Scientist: What kind of surface does this minibinder cover on its target, arsenate reductase (glutaredoxin)?

The target sequence is MSYIYYHNPRCRKSRETLEFLKEKGVEPELFFYLKTPPSFSELKEVIEKLGIKPLELIRKNEKIYKEQFKGKDFTDDQWIEIMVENPKLIERPILITEEKAVIGRPKENVLELI

The 73-residue starting binder is QSFYEAVFELFLEMAIELLAENGIHYSPNDEKFVREIREDYNIFLKEYGNIIGKMSDKQLKKLIMEDAVDMLL

Folding the sequences together gives this model.
């Protein structure tokens, strides 16, 4: 089983869920999305696997969201582009397989895919 | 040395305030919580420890708050 993991090492939840995966014998391929943002098509595919609207993946506590994007009526594709251009907005961690994805907060959510 | 402990006290205070604003309440006397925040602070210092001594108080508080949002939320 091939696993990709959207990881932010500064984020406690991202570190904790990765350790939980390691405890379960899963060593995912780490994707450091803040250093190398996903492409539009890559992120759109992840969101489709998550089964959510793009706006649901947005970290609404971020200053840039509150100041520049909150309350604005963007399309789904526009929200995806906003996250590609501003990767700090992408909620994390995300565990991704070929067919499904899950947001790994709380860490037990990853049990759905492993 | 006392500078980095003073920054830790600020870091802890701002973490408690941020979490409370988001409905999550911790006491500074909660030893497990404080230990967890100390671990987060050590990671913060690995990234920023070489520059925070040169920052104004305003710059430092801004950095700590932005880091706390990224780290705790």
């Amino acid at each position: 089983m091939s696993y990709i993991y959207y990881h932010n090492p500064r984020c406690r939840k991202s570190r904790e869920t990765l350790e939980f995966l390691k405890e379960k014998g899963v060593e995912p391929e780490l994707f450091f999305y803040l250093k190398t943002p996903p492409s539009f098509s890559e992120l759109k595919e992840v969101i489709e696997k998550l089964g959510i609207k793009p706006l649901e993946l947005i970290r609404k506590n971020e200053k840039i969201y509150k100041e520049q994007f909150k309350g604005k009526d963007f399309t789904d594709d526009q929200w995806i582009e906003i996250m590609v251009e501003n990767p700090k907005l992408i909620e994390r961690p995300i565990l991704i397989t070929e067919e499904k994805a899950v947001i790994g907060r709380p860490k037990e959510n990853v049990l759905e895919l492993i | 040395q006392s500078f980095y402990e003073a920054v830790f006290e600020l870091f802890l205070e701002m973490a408690i305030e941020l979490l409370a604003e988001n409905g999550i309440h911790y006491s500074p006397n909660d030893e497990k919580f404080v230990r967890e925040i100390r671990e987060d602070y050590n990671i913060f210092l690995k990234e920023y420890g070489n520059i925070i001594g040169k920052m104004s108080d305003k710059q430092l508080k801004k950095l700590i708050m932005e880091d706390a949002v990224d780290m705790l939320l």

Colleague: It covers an arginine-rich patch, with target Arg12 and Arg15 on a helix and Arg10, Arg59, Arg92 and Arg105 in loops. The binder meets it with helices 2 and 3 and its C-terminus. All structures and binding effects here are computed predictions, not experimental measurements.

Scientist: Each step mutates the parent sequence, meaning the best binder so far. What does D67W do, in helix 3?

Colleague: The calculation is indifferent to it. Binder Asp67 forms a salt bridge with target Arg10, whereas tryptophan rests against that arginine. Binder Glu47 and Asp70 gain bridges to Arg10, which may compensate.

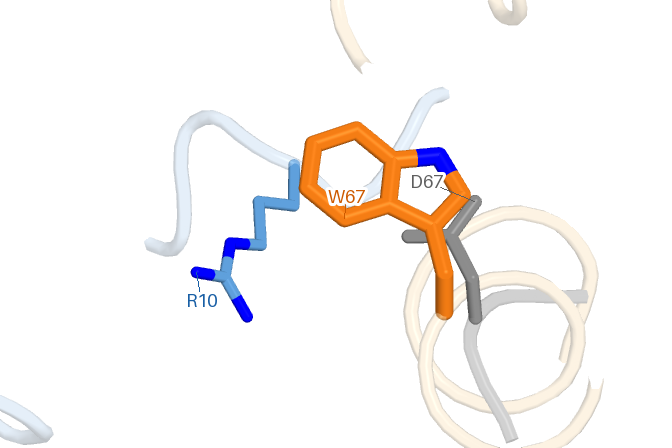
D67W beside target Arg10, with the old side chain gray, the new one orange and target residues blue. Only one of the repeated predictions is pictured each time, with dashes for its possible hydrogen bonds; only those that persist from model to model count as bonds in the text.

Scientist: And I37E, in helix 2?

Colleague: It ranks about level with the parent sequence. Isoleucine only grazes target Arg12, while glutamate forms a salt bridge with it. The cost of taking water away from the charges may cancel their attraction.

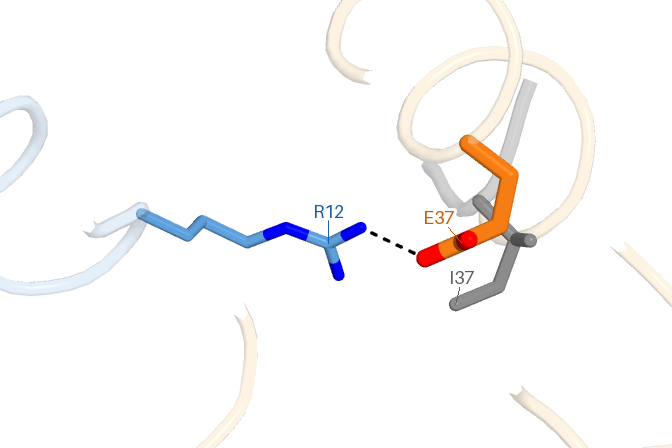
I37E with target Arg12.

Scientist: What about V69D, in helix 3?

Colleague: That is disfavored by the calculation. Valine's backbone hydrogen bond to target Arg59 gives way to a hydrogen bond with target Asn61. The new carboxylate also lies near target Glu62, which probably repels it.

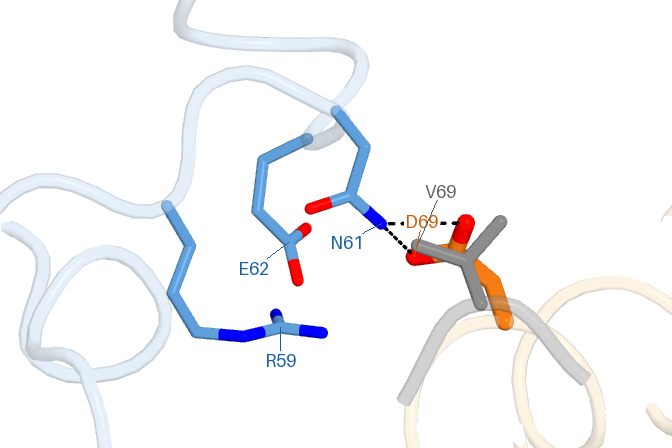
V69D with target Arg59, Asn61 and Glu62.

Scientist: How does E36S fare, in helix 2?

Colleague: It is neither favored nor disfavored. The salt bridge to target Arg12 goes, but serine hydrogen-bonds to that residue, including through the backbone, perhaps making up the difference.

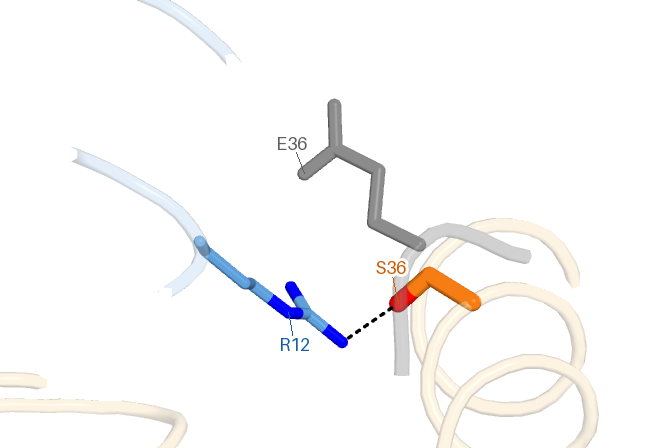
E36S with target Arg12.

Scientist: Suppose we combine two mutations, E36Q/D70Q?

Colleague: The ranking hardly moves. Binder Gln36 only brushes target Arg12. In helix 3, binder Gln70 loses the salt bridge to target Arg92 but keeps the backbone bond to it, still hydrogen-bonds to target Asn8, and adds a bond to target Glu62. Neither lost bridge seems essential.

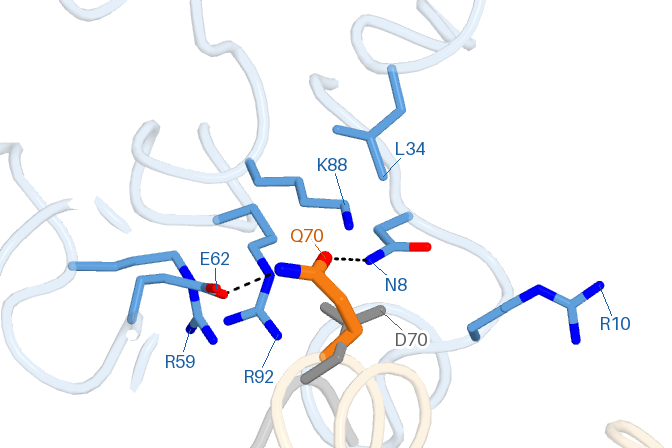
D70Q among target residues including Asn8, Glu62 and Arg92.

Scientist: What happens with E36I?

Colleague: The calculation has no preference. In place of the salt bridge, isoleucine lies against target Arg12 and makes a backbone hydrogen bond to it. Arginine's hydrocarbon stem can accommodate a nonpolar neighbor.

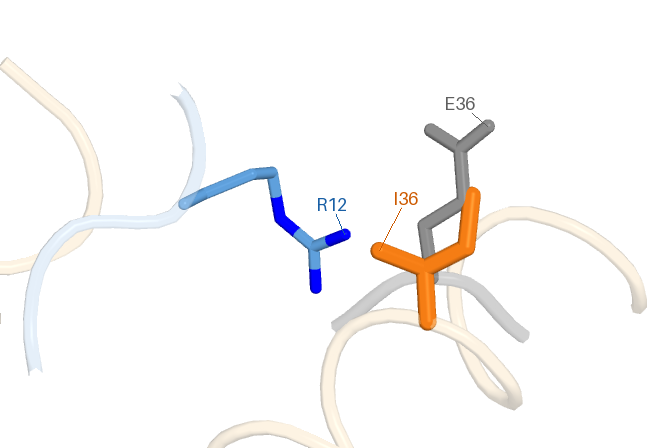
E36I with target Arg12.

Scientist: And M71P, in helix 3?

Colleague: The calculation strongly disfavors it. Binder Met71 shares a backbone-to-backbone hydrogen bond with target Arg12, and the variant cannot be placed reliably. Proline lacks an amide hydrogen and distorts helices, either of which could be responsible.

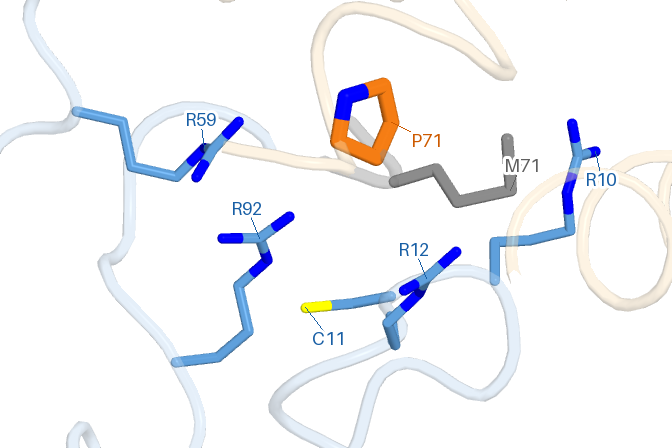
M71P overlaid on the parent pose, with target Arg10, Cys11, Arg12, Arg59 and Arg92.

Scientist: What does E36R do?

Colleague: It comes out about even. The salt bridge becomes a meeting of like charges with target Arg12, perhaps offset by packing and a backbone hydrogen bond to that residue. Binder position 36 looks tolerant.

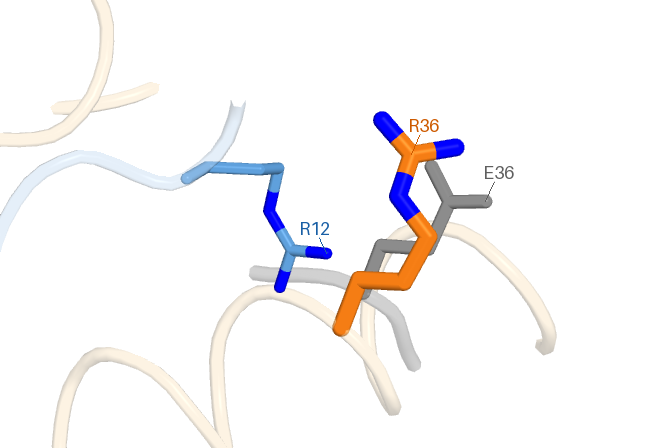
E36R with target Arg12.

Scientist: How about E47D/L73E?

Colleague: This pair is heavily disfavored, and no dependable binding arrangement emerges. In the parent sequence, Glu47 of helix 2 leans on target Arg10, while the terminal Leu73 touches target Asn61 and makes backbone hydrogen bonds to target Arg59 and Arg105. Shortening one side chain or charging the other could disturb these contacts, but this step cannot separate the effects.

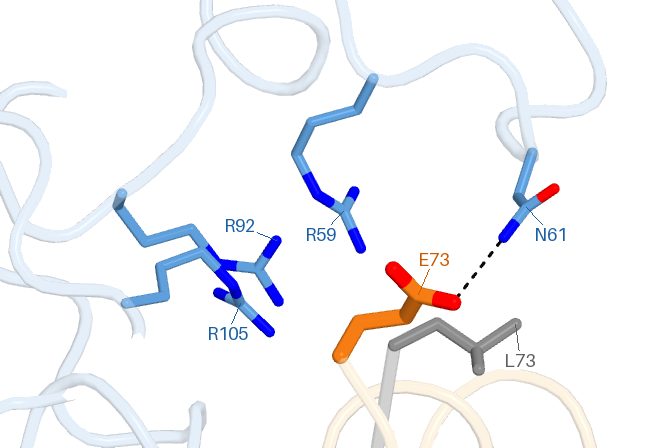
L73E with target Arg59, Asn61, Arg92 and Arg105.

Scientist: And E47M alone?

Colleague: It makes no appreciable difference, so the starting binder remains the parent sequence. Methionine lies against target Arg10 as glutamate does, suggesting that a long side chain serves here with or without a charge.

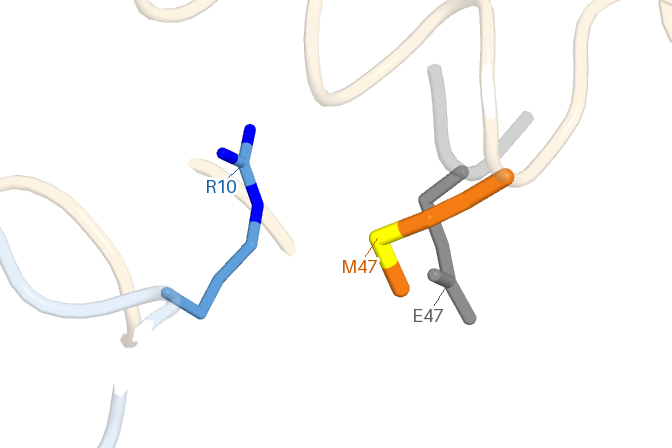
E47M with target Arg10.

Scientist: What comes of E36K/I37T?

Colleague: It is favored by the calculation and becomes the parent sequence. Binder position 36 switches its salt bridge from target Arg12 to target Glu16, and binder Thr37 turns a glancing contact with Arg12 into a hydrogen bond. Binder Asp70 also gains a bridge to target Arg10. Giving each neighbor its own polar partner may help, though neither mutation can take the credit alone.

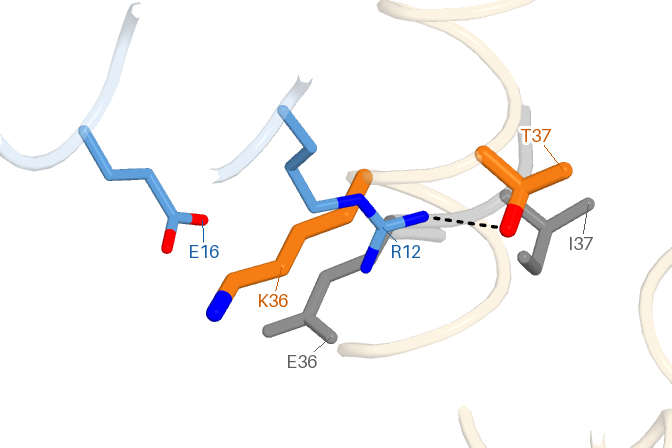
E36K/I37T with target Arg12 and Glu16.

Scientist: What about I43V/M71E?

Colleague: That is disfavored by a wide margin. In helix 2, binder Val43 still touches target Arg15 but no longer Arg10. Binder Glu71 loses the backbone bond to target Arg12 and instead engages target Asn8, Arg10 and Arg92. Binder Asp67, Val69 and Asp70 lose their links to target Arg10, Arg59 and Asn8, respectively. Helix 3 may be shifting, at a cost that Glu71's new salt bridge to Arg92 cannot repay.

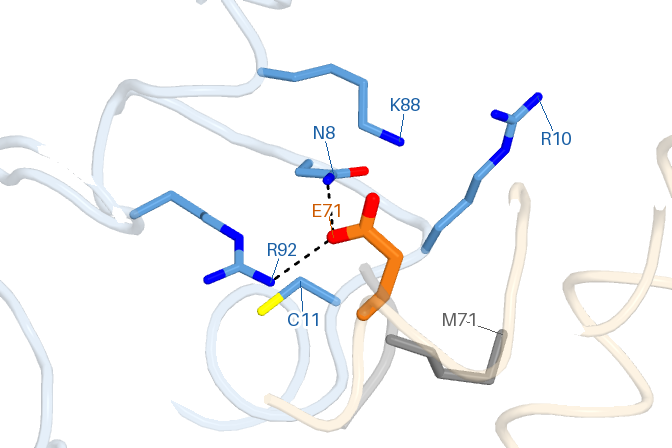
M71E with target Asn8, Arg10, Cys11, Lys88 and Arg92.

Scientist: And A68L, in helix 3?

Colleague: The calculation favors it, so it joins the parent sequence. Neither alanine nor leucine holds a steady contact with the target, although binder Met71 now nestles against target Arg10. Any benefit is presumably indirect, perhaps through the positioning of the helix.

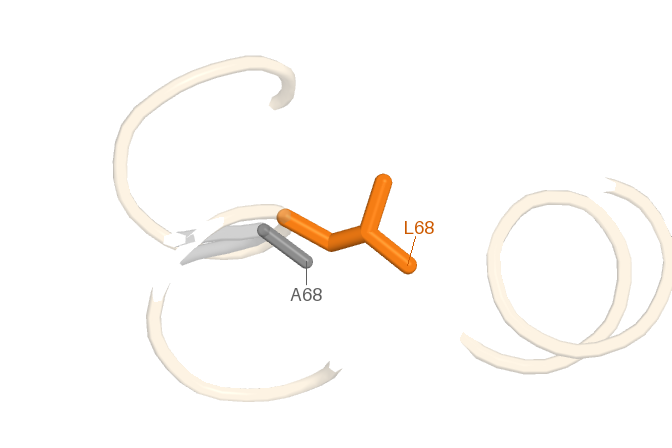
A68L, with no target residue near enough to draw.

Scientist: How does I43E/D67W fare?

Colleague: It is disfavored. Binder position 43 loses its contact with target Arg15, and binder Trp67 trades the salt bridge to target Arg10 for packing. Binder Asp70 gains packing against that arginine while Met71 loses it, and binder Lys62 approaches the like-charged target Lys63. Since D67W alone is neutral, I suspect I43E, but that comparison involves a different parent sequence.

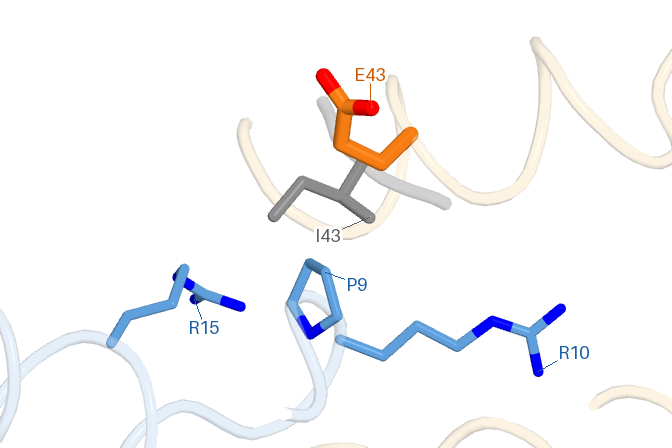
I43E with target Pro9, Arg10 and Arg15.

Scientist: What does L73W do at the C-terminus?

Colleague: The calculation disfavors it sharply. Tryptophan keeps the backbone bonds to target Arg59 and Arg105 and adds one to Arg92, but loses leucine's packing against target Asn61. Binder Asp70 loses its hydrogen bond to target Asn8 and its bridge to Arg92, ending up near the acidic target Glu62. The bulky ring plausibly unsettles this end of the binder.

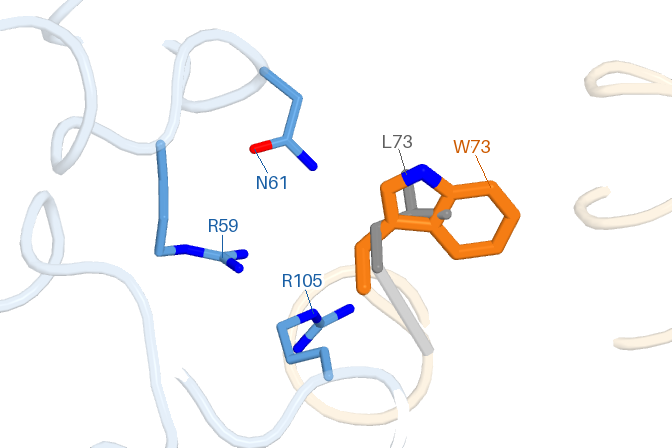
L73W with target Arg59, Asn61 and Arg105.

Scientist: And D40A/D70E?

Colleague: This step is disfavored by the calculation. In helix 2, binder Asp40 bridges to target Arg12 and Arg15, whereas alanine scarcely reaches Arg12. Binder Thr37 and Ile43 also lose their holds on these arginines. Binder Glu70 moves its salt bridge from target Arg92 to Arg10, and binder Asn22 and Val69 pick up target Asn61. Losing Asp40 seems the likelier cost, though it is not isolated.

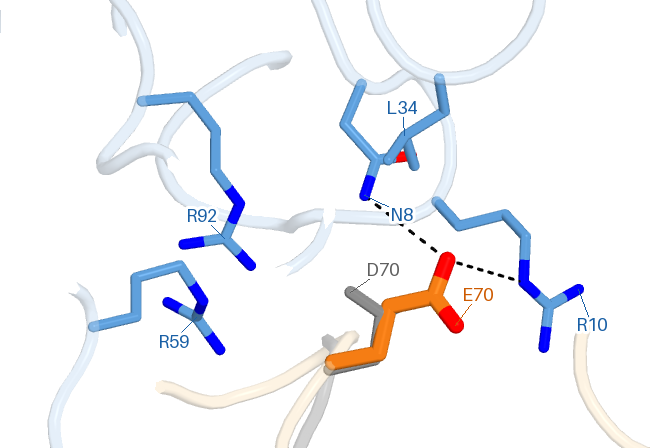
D70E among target residues including Asn8, Arg10 and Arg92.

Scientist: What about D40Y?

Colleague: It is strongly disfavored. The prediction finds no trustworthy placement for the binder. A large neutral ring cannot replace the salt bridges to target Arg12 and Arg15, and it may crowd those residues.

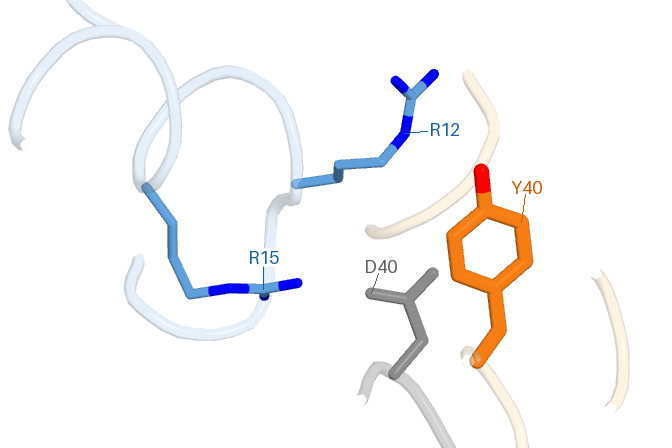
D40Y with target Arg12 and Arg15.

Scientist: And D70V?

Colleague: This mutation is favored by the calculation and is carried forward. Valine keeps the backbone hydrogen bond to target Arg92 while giving up the salt bridge to it and the hydrogen bond to target Asn8. The contacts do not explain the gain, though a compact nonpolar side chain may be cheaper to bury here than a polar one.

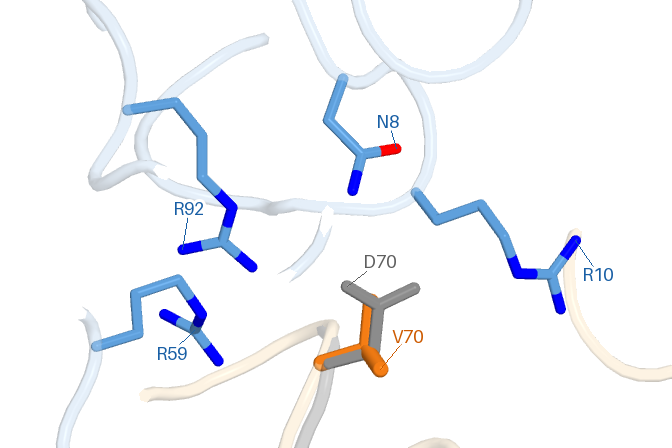
D70V with target Asn8, Arg10, Arg59 and Arg92.

Scientist: Which design is best overall?

Colleague: The one carrying E36K/I37T/A68L/D70V, which ranks far above the start and has a confidently predicted interface.

Its sequence is QSFYEAVFELFLEMAIELLAENGIHYSPNDEKFVRKTREDYNIFLKEYGNIIGKMSDKQLKKLIMEDLVVMLL

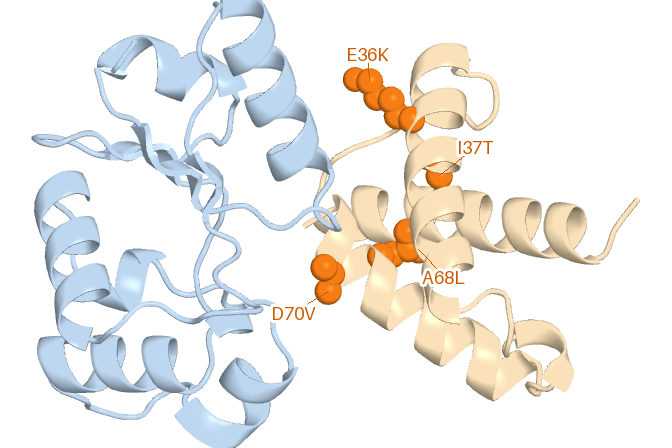
The final complex, with the target pale blue, the binder pale orange and side chains that differ from the start as orange spheres.

Scientist: So what does this target want from a binder?

Colleague: On binder helix 2, the predictions favor a small acid at 40 to pair with target Arg12 and Arg15, and a hydrophobic residue at 43 against Arg15. They also favor Lys36 and Thr37 together, reaching target Glu16 and Arg12. Binder positions 47 and 67 accept either the starting acids or sizeable nonpolar side chains beside target Arg10.

Toward the binder's C-terminus, they favor nonpolar residues: leucine at 68, Leu72 against target Arg12, and Val70, Met71 and Leu73 making backbone hydrogen bonds to the target's arginines. They argue against aspartate at 69, proline at 71 and bulky rings at 40 or 73, and, from paired mutations only, against glutamate at 43, 71 or 73. Even on this positive surface, the predictions favor preserving backbone bonds and close fit over simply adding negative charge.